# Mutating a minibinder against Exodeoxyribonuclease 7 small subunit

Target sequence: MTSRTDETANATALGYEQARDELIEVVRRLEAGGTTLEESLALWERGEELAKVCRTWLEGARKRLDAALAEEENAGDDSE

Starting binder: SIELEIKIKINQSMKAALALVIADAADVAEKLKHFPGDEDLMKFKNTLEADVKTFGKQIEGLQEQIDELKAELAAENN

The predicted pose of the binder on its target:
Amino acid sequence: MTSRTDETANATALGYEQARDELIEVVRRLEAGGTTLEESLALWERGEELAKVCRTWLEGARKRLDAALAEEENAGDDSE
Amino acid sequence: SIELEIKIKINQSMKAALALVIADAADVAEKLKHFPGDEDLMKFKNTLEADVKTFGKQIEGLQEQIDELKAELAAENN
């Protein structure tokens, strides 16, 4: 049993873009106003979770970029 | 008011996410010096730069709403 790294990276990328788009919509709803207190609390809770997803993805992307740079220095592969 | 507090808190969360987007954009730009022409890095840089603008606009818009609510609360206390 071996996990597939390519599929993991792709799933993370899709998660960021979807979380980003939903966060933008949450903020748009809050800016528009007219939400009840209950609706505003639900939007806030969802927005906090979405922001956390974005932050987690961005931190993970940095680690993957650092690892790729370390492998490039060892492998010497520089042509694409 | 709770509406004001909610908007302040989500705006703070947006700013935290924006800070990481900016940091990652700078990191990708630095790595592009070592891997010029890398298509995946260039696409990632472009995505992050667009997100900086989008998050910035929303932070500004929500801040305007926060300022408006604070002004309304101040007027009610007169």
């Amino acid at each position: 049993m071996t996990s597939r790294t390519d599929e993991t990276a792709n799933a993370t990328a899709l998660g960021y873009e979807q979380a980003r788009d939903e966060l933008i919509e949450v903020v748009r709803r809050l800016e528009a106003g007219g939400t009840t207190l209950e609706e505003s609390l639900a939007l806030w809770e969802r927005g906090e979770e979405l922001a956390k997803v974005c932050r987690t993805w961005l931190e993970g992307a940095r680690k993957r970029l650092d690892a790729a740079l370390a492998e490039e220095e060892n492998a010497g592969d520089d042509s694409e | 008011s709770i509406e004001l507090e909610i908007k302040i808190k989500i705006n703070q969360s947006m700013k935290a996410a924006l800070a990481l987007v900016i940091a990652d954009a700078a990191d990708v730009a630095e790595k592009l010096k070592h891997f010029p022409g890398d298509e995946d890095l260039m696409k990632f840089k472009n995505t992050l730069e667009a997100d900086v603008k989008t998050f910035g606009k929303q932070i500004e818009g929500l801040q305007e709403q926060i300022d408006e609510l604070k002004a309304e609360l101040a007027a009610e206390n007169n």

All structures and changes in binding here are computed, not measured.

## Trial 1

True or false: K7M/F55M/L62Q weakens binding.

Result: True, predicted binding falls sharply. In the starting binder, Lys7 on the first helix hydrogen-bonds to the backbone of target Leu30. On the second helix, Phe55 rests against target Arg20 and Leu23, and Leu62 against target Glu31. The variant cannot be placed reliably, so the cause is unclear.

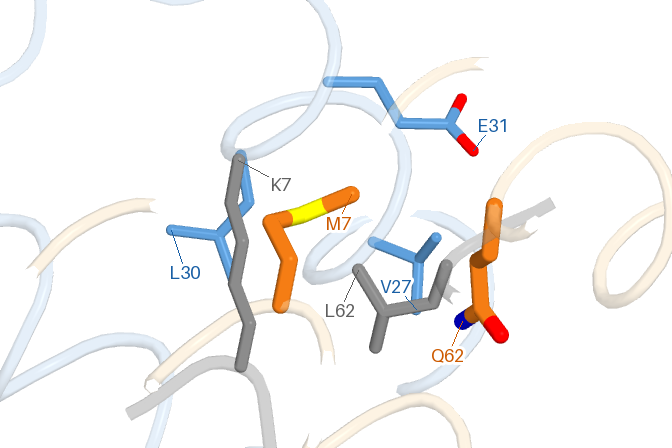
L62Q and K7M near target Val27, Leu30 and Glu31, with old side chains gray, new ones orange and target residues blue. Throughout, dashed lines are the polar contacts of just the one model drawn; only those that persist from model to model count as bonds in the text.

## Trial 2

Is A17Q/F35Y/D51Y worth making?

Result: Probably not; binding is predicted to fall. Binder Ala17 only grazes the target, while loop residue Phe35 meets target Leu69 and Glu72. Binder Asp51 forms a salt bridge with target Arg20, which an uncharged tyrosine cannot do. That may matter, but the variant's position is uncertain.

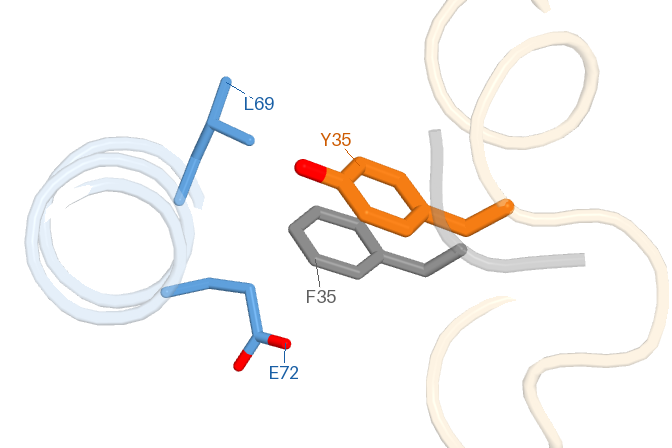
F35Y near target Leu69 and Glu72, with the variant laid onto the earlier pose.

## Trial 3

Does K9R help, hurt or make no difference?

Result: It helps in the prediction, and the variant becomes the parent sequence. Both lysine and arginine lie against target Trp44 from the binder's first helix. Arginine's flat guanidinium group may suit the aromatic ring better, though the contacts alone do not explain the gain.

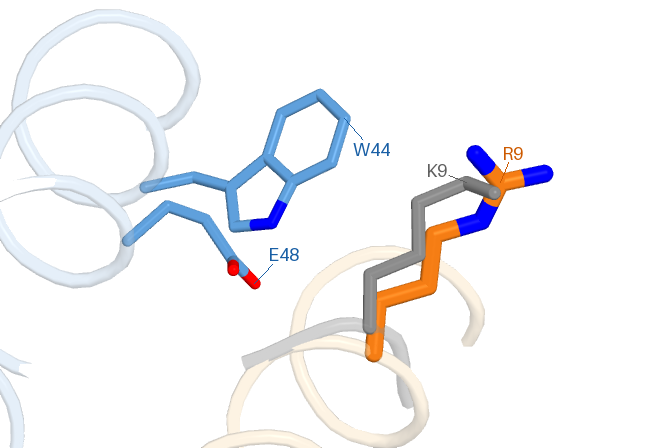
K9R near target Trp44 and Glu48.

## Trial 4

True or false: E3M/Q58R/L62R costs the binder some binding.

Result: True, a large loss is predicted, with no dependable pose. Binder Glu3 has no lasting contact, but Gln58 hydrogen-bonds to the backbone of target Ile24, and both it and Leu62 touch target Val27. Long, charged arginines may fit this partly hydrophobic patch poorly.

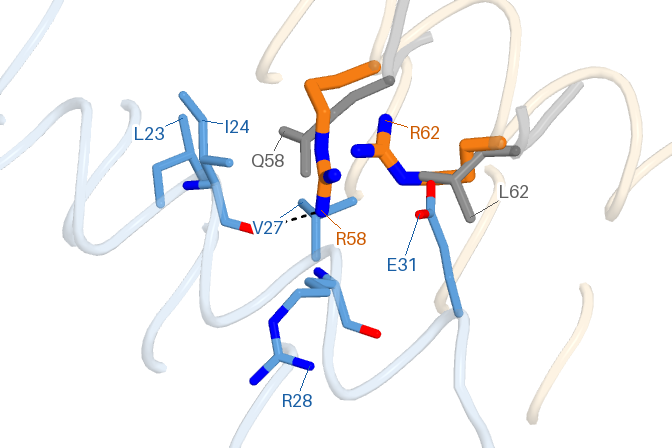
Q58R and L62R near target Leu23, Ile24, Val27, Arg28 and Glu31.

## Trial 5

True or false: R9N/D27E/F44L makes a weaker binder.

Result: True, according to the prediction. Binder Asn9 still touches target Trp44, and Glu27 gains a salt bridge with target Arg62 while remaining near the like-charged Asp66. The smaller binder Leu44 loses phenylalanine's contacts with target Trp57, Ala61 and Leu65, which may outweigh the new bridge.

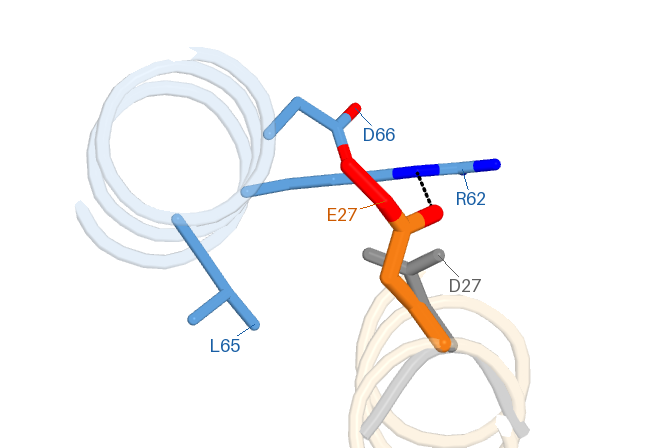
D27E near target Arg62, Leu65 and Asp66, with the old binder laid onto the new pose.

## Trial 6

Would I6L/S13I/M14L be worthwhile?

Result: Probably not; weaker binding is expected. On the binder's first helix, Leu6 loses isoleucine's contact with target Leu30, while Leu14 keeps methionine's partners. Binder Ile13 touches target Glu48 and Ala51 but lacks the hydroxyl that bonded to Glu48. Either loss could contribute.

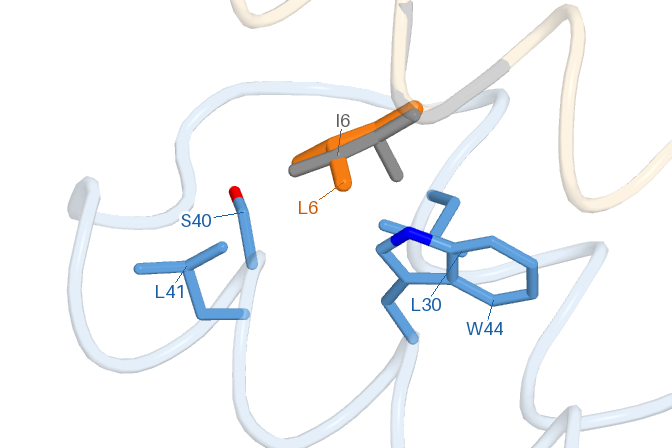
I6L near target Leu30, Ser40, Leu41 and Trp44.

## Trial 7

How does L62T rate: helpful, harmful or neutral?

Result: Harmful to predicted binding. Binder Thr62 adds a hydrogen bond to target Glu31 but gives up leucine's packing against Val27 and Glu31. Binder Gln58 also loses its bond to the target backbone. Hydrophobic bulk seems more useful here than an added polar contact.

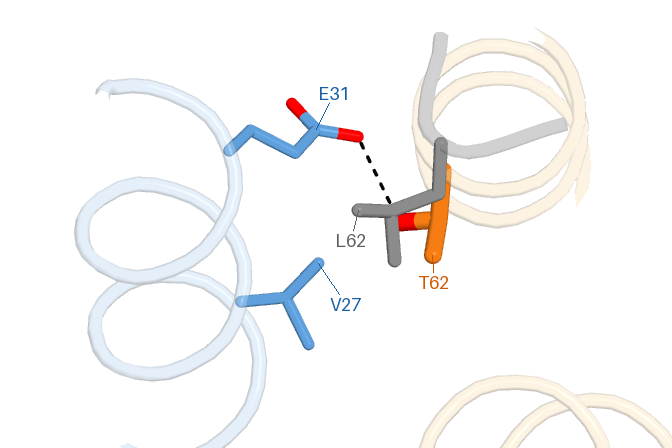
L62T near target Val27 and Glu31.

## Trial 8

True or false: Q65R gives up some binding.

Result: True, predicted binding drops. Gln65, on the binder's second helix, hydrogen-bonds to the backbone of target Glu31. Arginine still touches that residue but loses the bond and forms no salt bridge, so its opposite charge apparently offers little compensation.

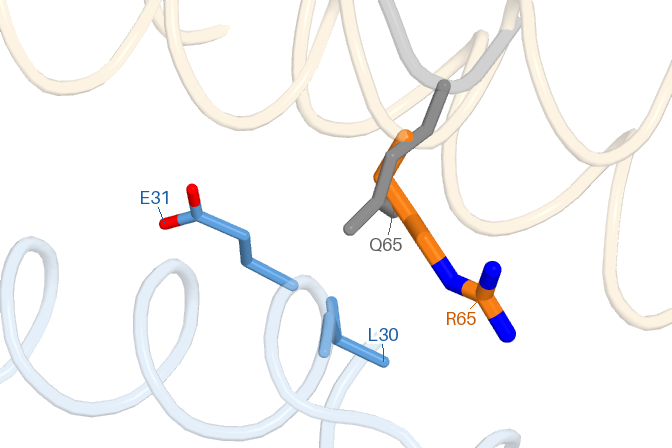
Q65R near target Leu30 and Glu31.

## Trial 9

True or false: I10Y/A17V/F35Y weakens the interaction.

Result: True, in the model. Binder Tyr10 keeps isoleucine's contacts, reaches target Val26 and Val27, and hydrogen-bonds to the backbone of Leu43. Binder Val17 meets target Ala51, but Tyr35 loses phenylalanine's contact with target Glu72. A broader footprint need not be better, though no single mutation can be blamed.

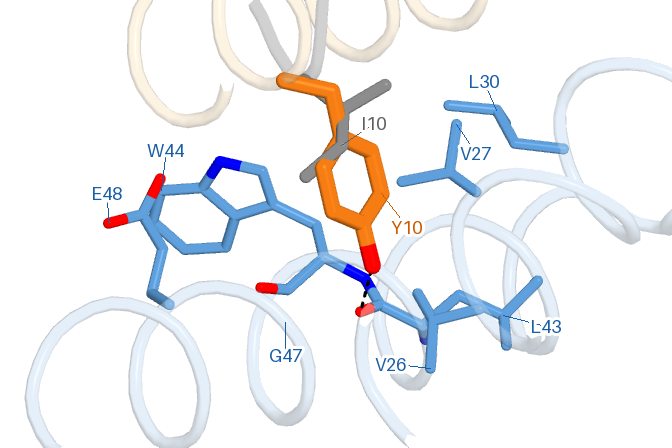
I10Y among target Val26, Val27, Leu30, Leu43, Trp44, Gly47 and Glu48.

## Trial 10

Is there a case for I2E/R9K/N46K?

Result: Probably not; a loss of binding is predicted. Binder Glu2 puts a charge against hydrophobic target Leu37, and position 46 stays out of steady contact. Binder Lys9 still touches target Trp44, but neighboring Ile10 no longer does. Undoing the favorable K9R may be part of the cost.

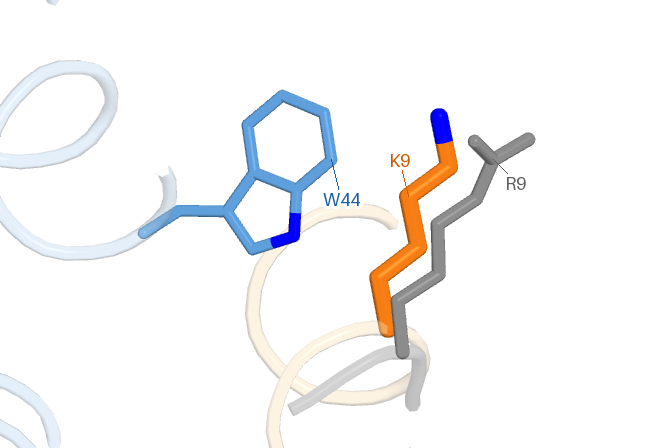
R9K beside target Trp44.

## Trial 11

Is F35S a help, a hindrance or neutral?

Result: A hindrance to computed binding. In the binder's loop, serine replaces ring packing against target Glu72 with a hydrogen bond. Binder Ile10, Met14 and Asp27 also lose contacts, suggesting that removing the ring loosens the fit farther away.

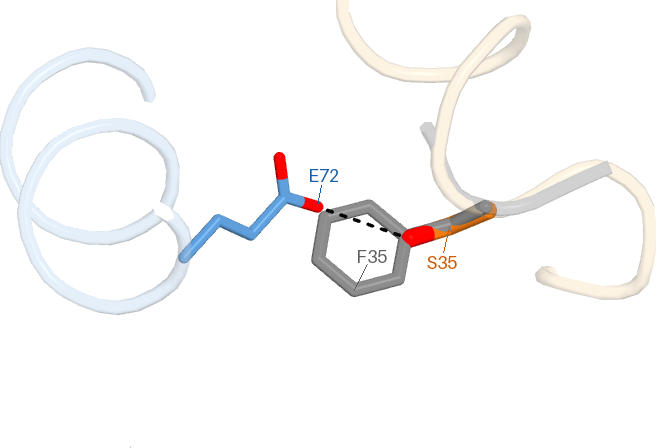
F35S beside target Glu72, with the old binder laid onto the new pose.

## Trial 12

True or false: Q65D costs some binding.

Result: True, binding is predicted to weaken. Binder Asp65 loses glutamine's packing and hydrogen bond with target Glu31 and sets a negative charge beside it. Repulsion may contribute, but arginine also fared worse, so the lost bond is the likelier shared cause.

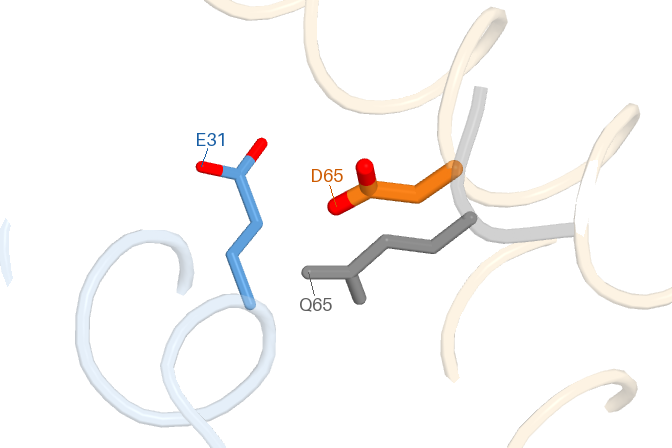
Q65D beside target Glu31.

## Trial 13

True or false: I2E/D24Q/Q58L yields a weaker binder.

Result: True, far weaker in the prediction. Binder Ile2 loses its hydrophobic character beside target Leu37, Gln24 cannot keep aspartate's salt bridge with target Arg62, and Leu58 cannot supply glutamine's bond to the target backbone. Without a trustworthy pose, these remain possible causes.

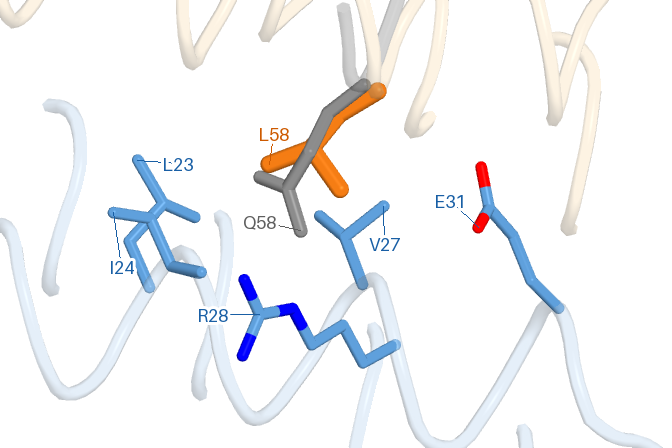
Q58L near target Leu23, Ile24, Val27, Arg28 and Glu31.

## Trial 14

Is L20Q/D24E/Q58W worth trying?

Result: Probably not; predicted binding falls steeply, and no reliable arrangement emerges. Binder Leu20, which lies against target Arg55 and Leu58, turns polar, while position 24 keeps its charge but lengthens. Tryptophan at binder position 58 may be too bulky beside target Ile24 and Val27.

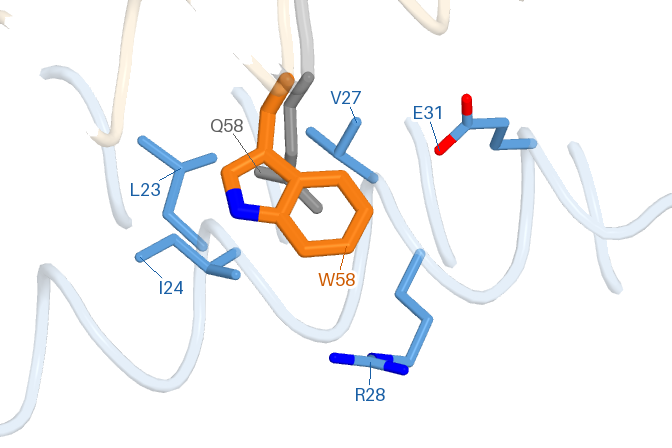
Q58W near target Leu23, Ile24, Val27, Arg28 and Glu31.

## Trial 15

Does A17S/L41N/M42Q help, hurt or change nothing?

Result: It helps greatly in the prediction, and this variant becomes the parent sequence. Binder Ser17 gains a hydrogen bond to target Glu48. On the second helix, Leu41 only brushed target Leu65, and neither Asn41 nor Gln42 makes lasting contact. The binder shifts: its Glu3 and Ile6 replace Ile2 against target Leu37, and its Lys7 bonds to the backbone of target Thr35. This trial alone cannot assign the credit.

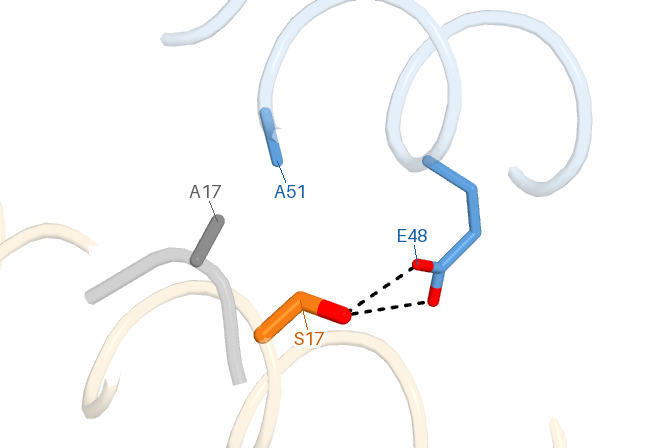
A17S near target Glu48 and Ala51, with the old binder laid onto the new pose.

## Trial 16

True or false: V28T sacrifices some binding.

Result: False; predicted binding holds, and the parent sequence stays. Similar in shape to valine, binder Thr28 keeps the packing against target Leu58 and Arg62. It adds a hydrogen bond to Arg62, and binder Asp24 gains a salt bridge there, without evident benefit.

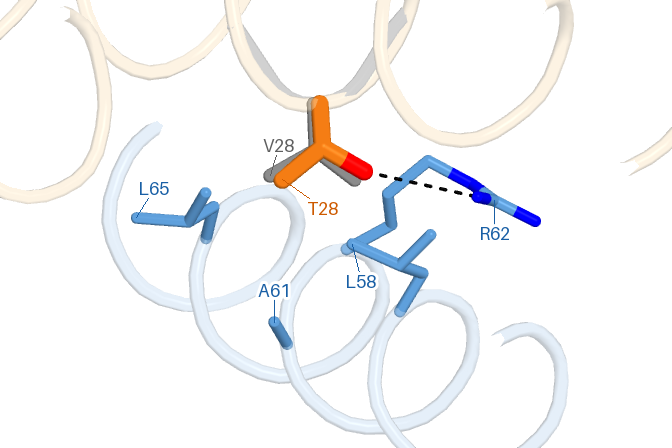
V28T near target Leu58, Ala61, Arg62 and Leu65.

## Trial 17

True or false: I10V/D24Y/K31R weakens binding.

Result: False; predicted binding barely shifts, and the mutations are not kept. The smaller binder Val10 retains only target Trp44, while Tyr24 trades a salt bridge with target Arg55 for wider packing. Binder Arg31 preserves the bridge to target Asp66 but sits near the like-charged Arg62. Gains and losses may cancel.

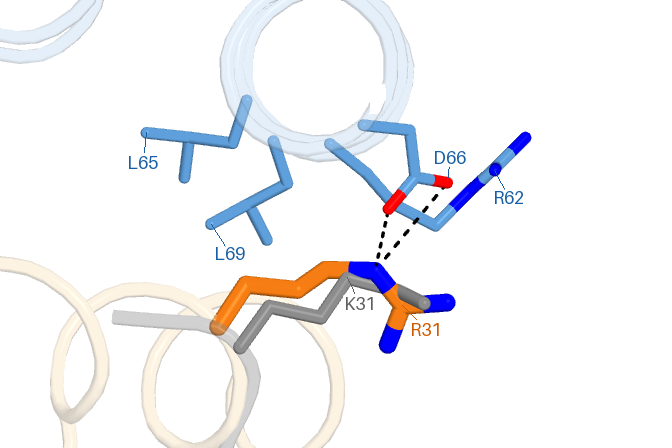
K31R near target Arg62, Leu65, Asp66 and Leu69.

## Trial 18

Would L18Y/T54V/Q58L pay off?

Result: Probably not; binding is expected to fall. Binder Tyr18 keeps leucine's contacts with target Leu23 and Val27, but Val54 largely loses threonine's contact with target Ile24. Binder Leu58 forfeits hydrogen bonds to target Glu31 and the Ile24 backbone, a plausible cause since every variant replacing Gln58 has fared worse.

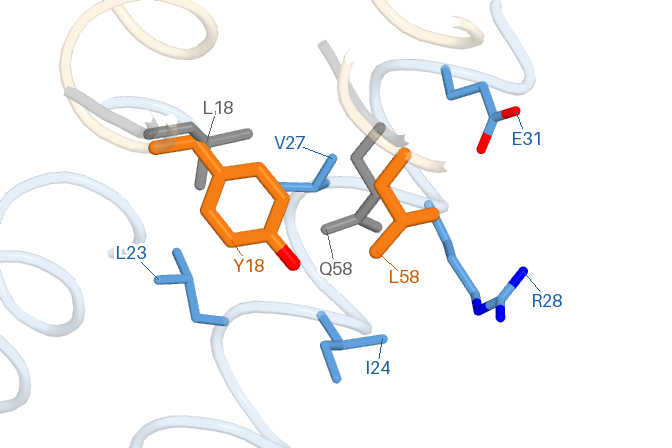
Q58L and L18Y near target Leu23, Ile24, Val27, Arg28 and Glu31.

## Trial 19

How does S17A rate: helpful, harmful or neutral?

Result: Neutral in the prediction, so the parent sequence stays. Binder Ala17 loses the hydrogen bond to target Glu48 and only skims Glu48 and Ala51. The gain in trial 15 therefore probably comes from L41N, M42Q or both, perhaps by favoring the shifted pose.

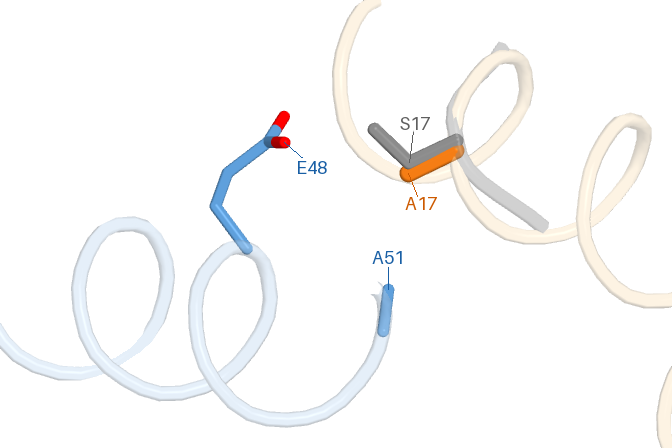
S17A near target Glu48 and Ala51.

## What this target wants from a binder

The best design carries K9R/A17S/L41N/M42Q and is predicted to bind far better than the starting binder, with a confidently modelled interface.

Final binder: SIELEIKIRINQSMKASLALVIADAADVAEKLKHFPGDEDNQKFKNTLEADVKTFGKQIEGLQEQIDELKAELAAENN

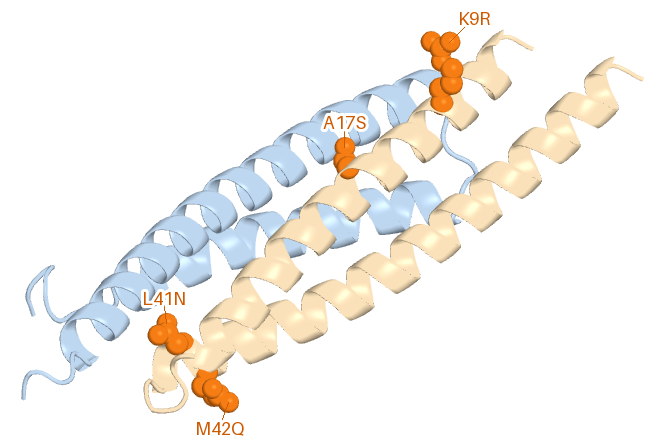
The final complex, with the target pale blue, the binder pale orange and side chains that differ from the start as orange spheres.

The predictions favor hydrophobic side chains along both binder helices. Binder Ile6, Ile10, Met14, Leu18, Phe55 and Leu62 cover target Leu23, Val27, Leu30, Leu37 and Trp44. Binder Phe35 meets target Leu65 and Leu69, and Phe44 meets target Tyr16 and Trp57.

Polar anchors accompany this packing: binder Gln58 bonds to target Ile24 and Glu31, Ser13 to target Trp44 and Glu48, Asp51 to target Tyr16 and Arg20, and Lys31 to target Asp66. Support for these comes from contacts and combined mutations. The predictions also favor the polar pair Asn41/Gln42, away from direct contact, and, in the earlier pose, Arg9 and an uncharged Gln65. Binder positions 17 and 28 accept the small polar or nonpolar residues tried.

The predictions argue against replacing binder Gln58, charging position 65, or trading the bulk of Phe35 or Leu62 for a small polar side chain. An added hydrogen bond alone is no assurance of better predicted binding.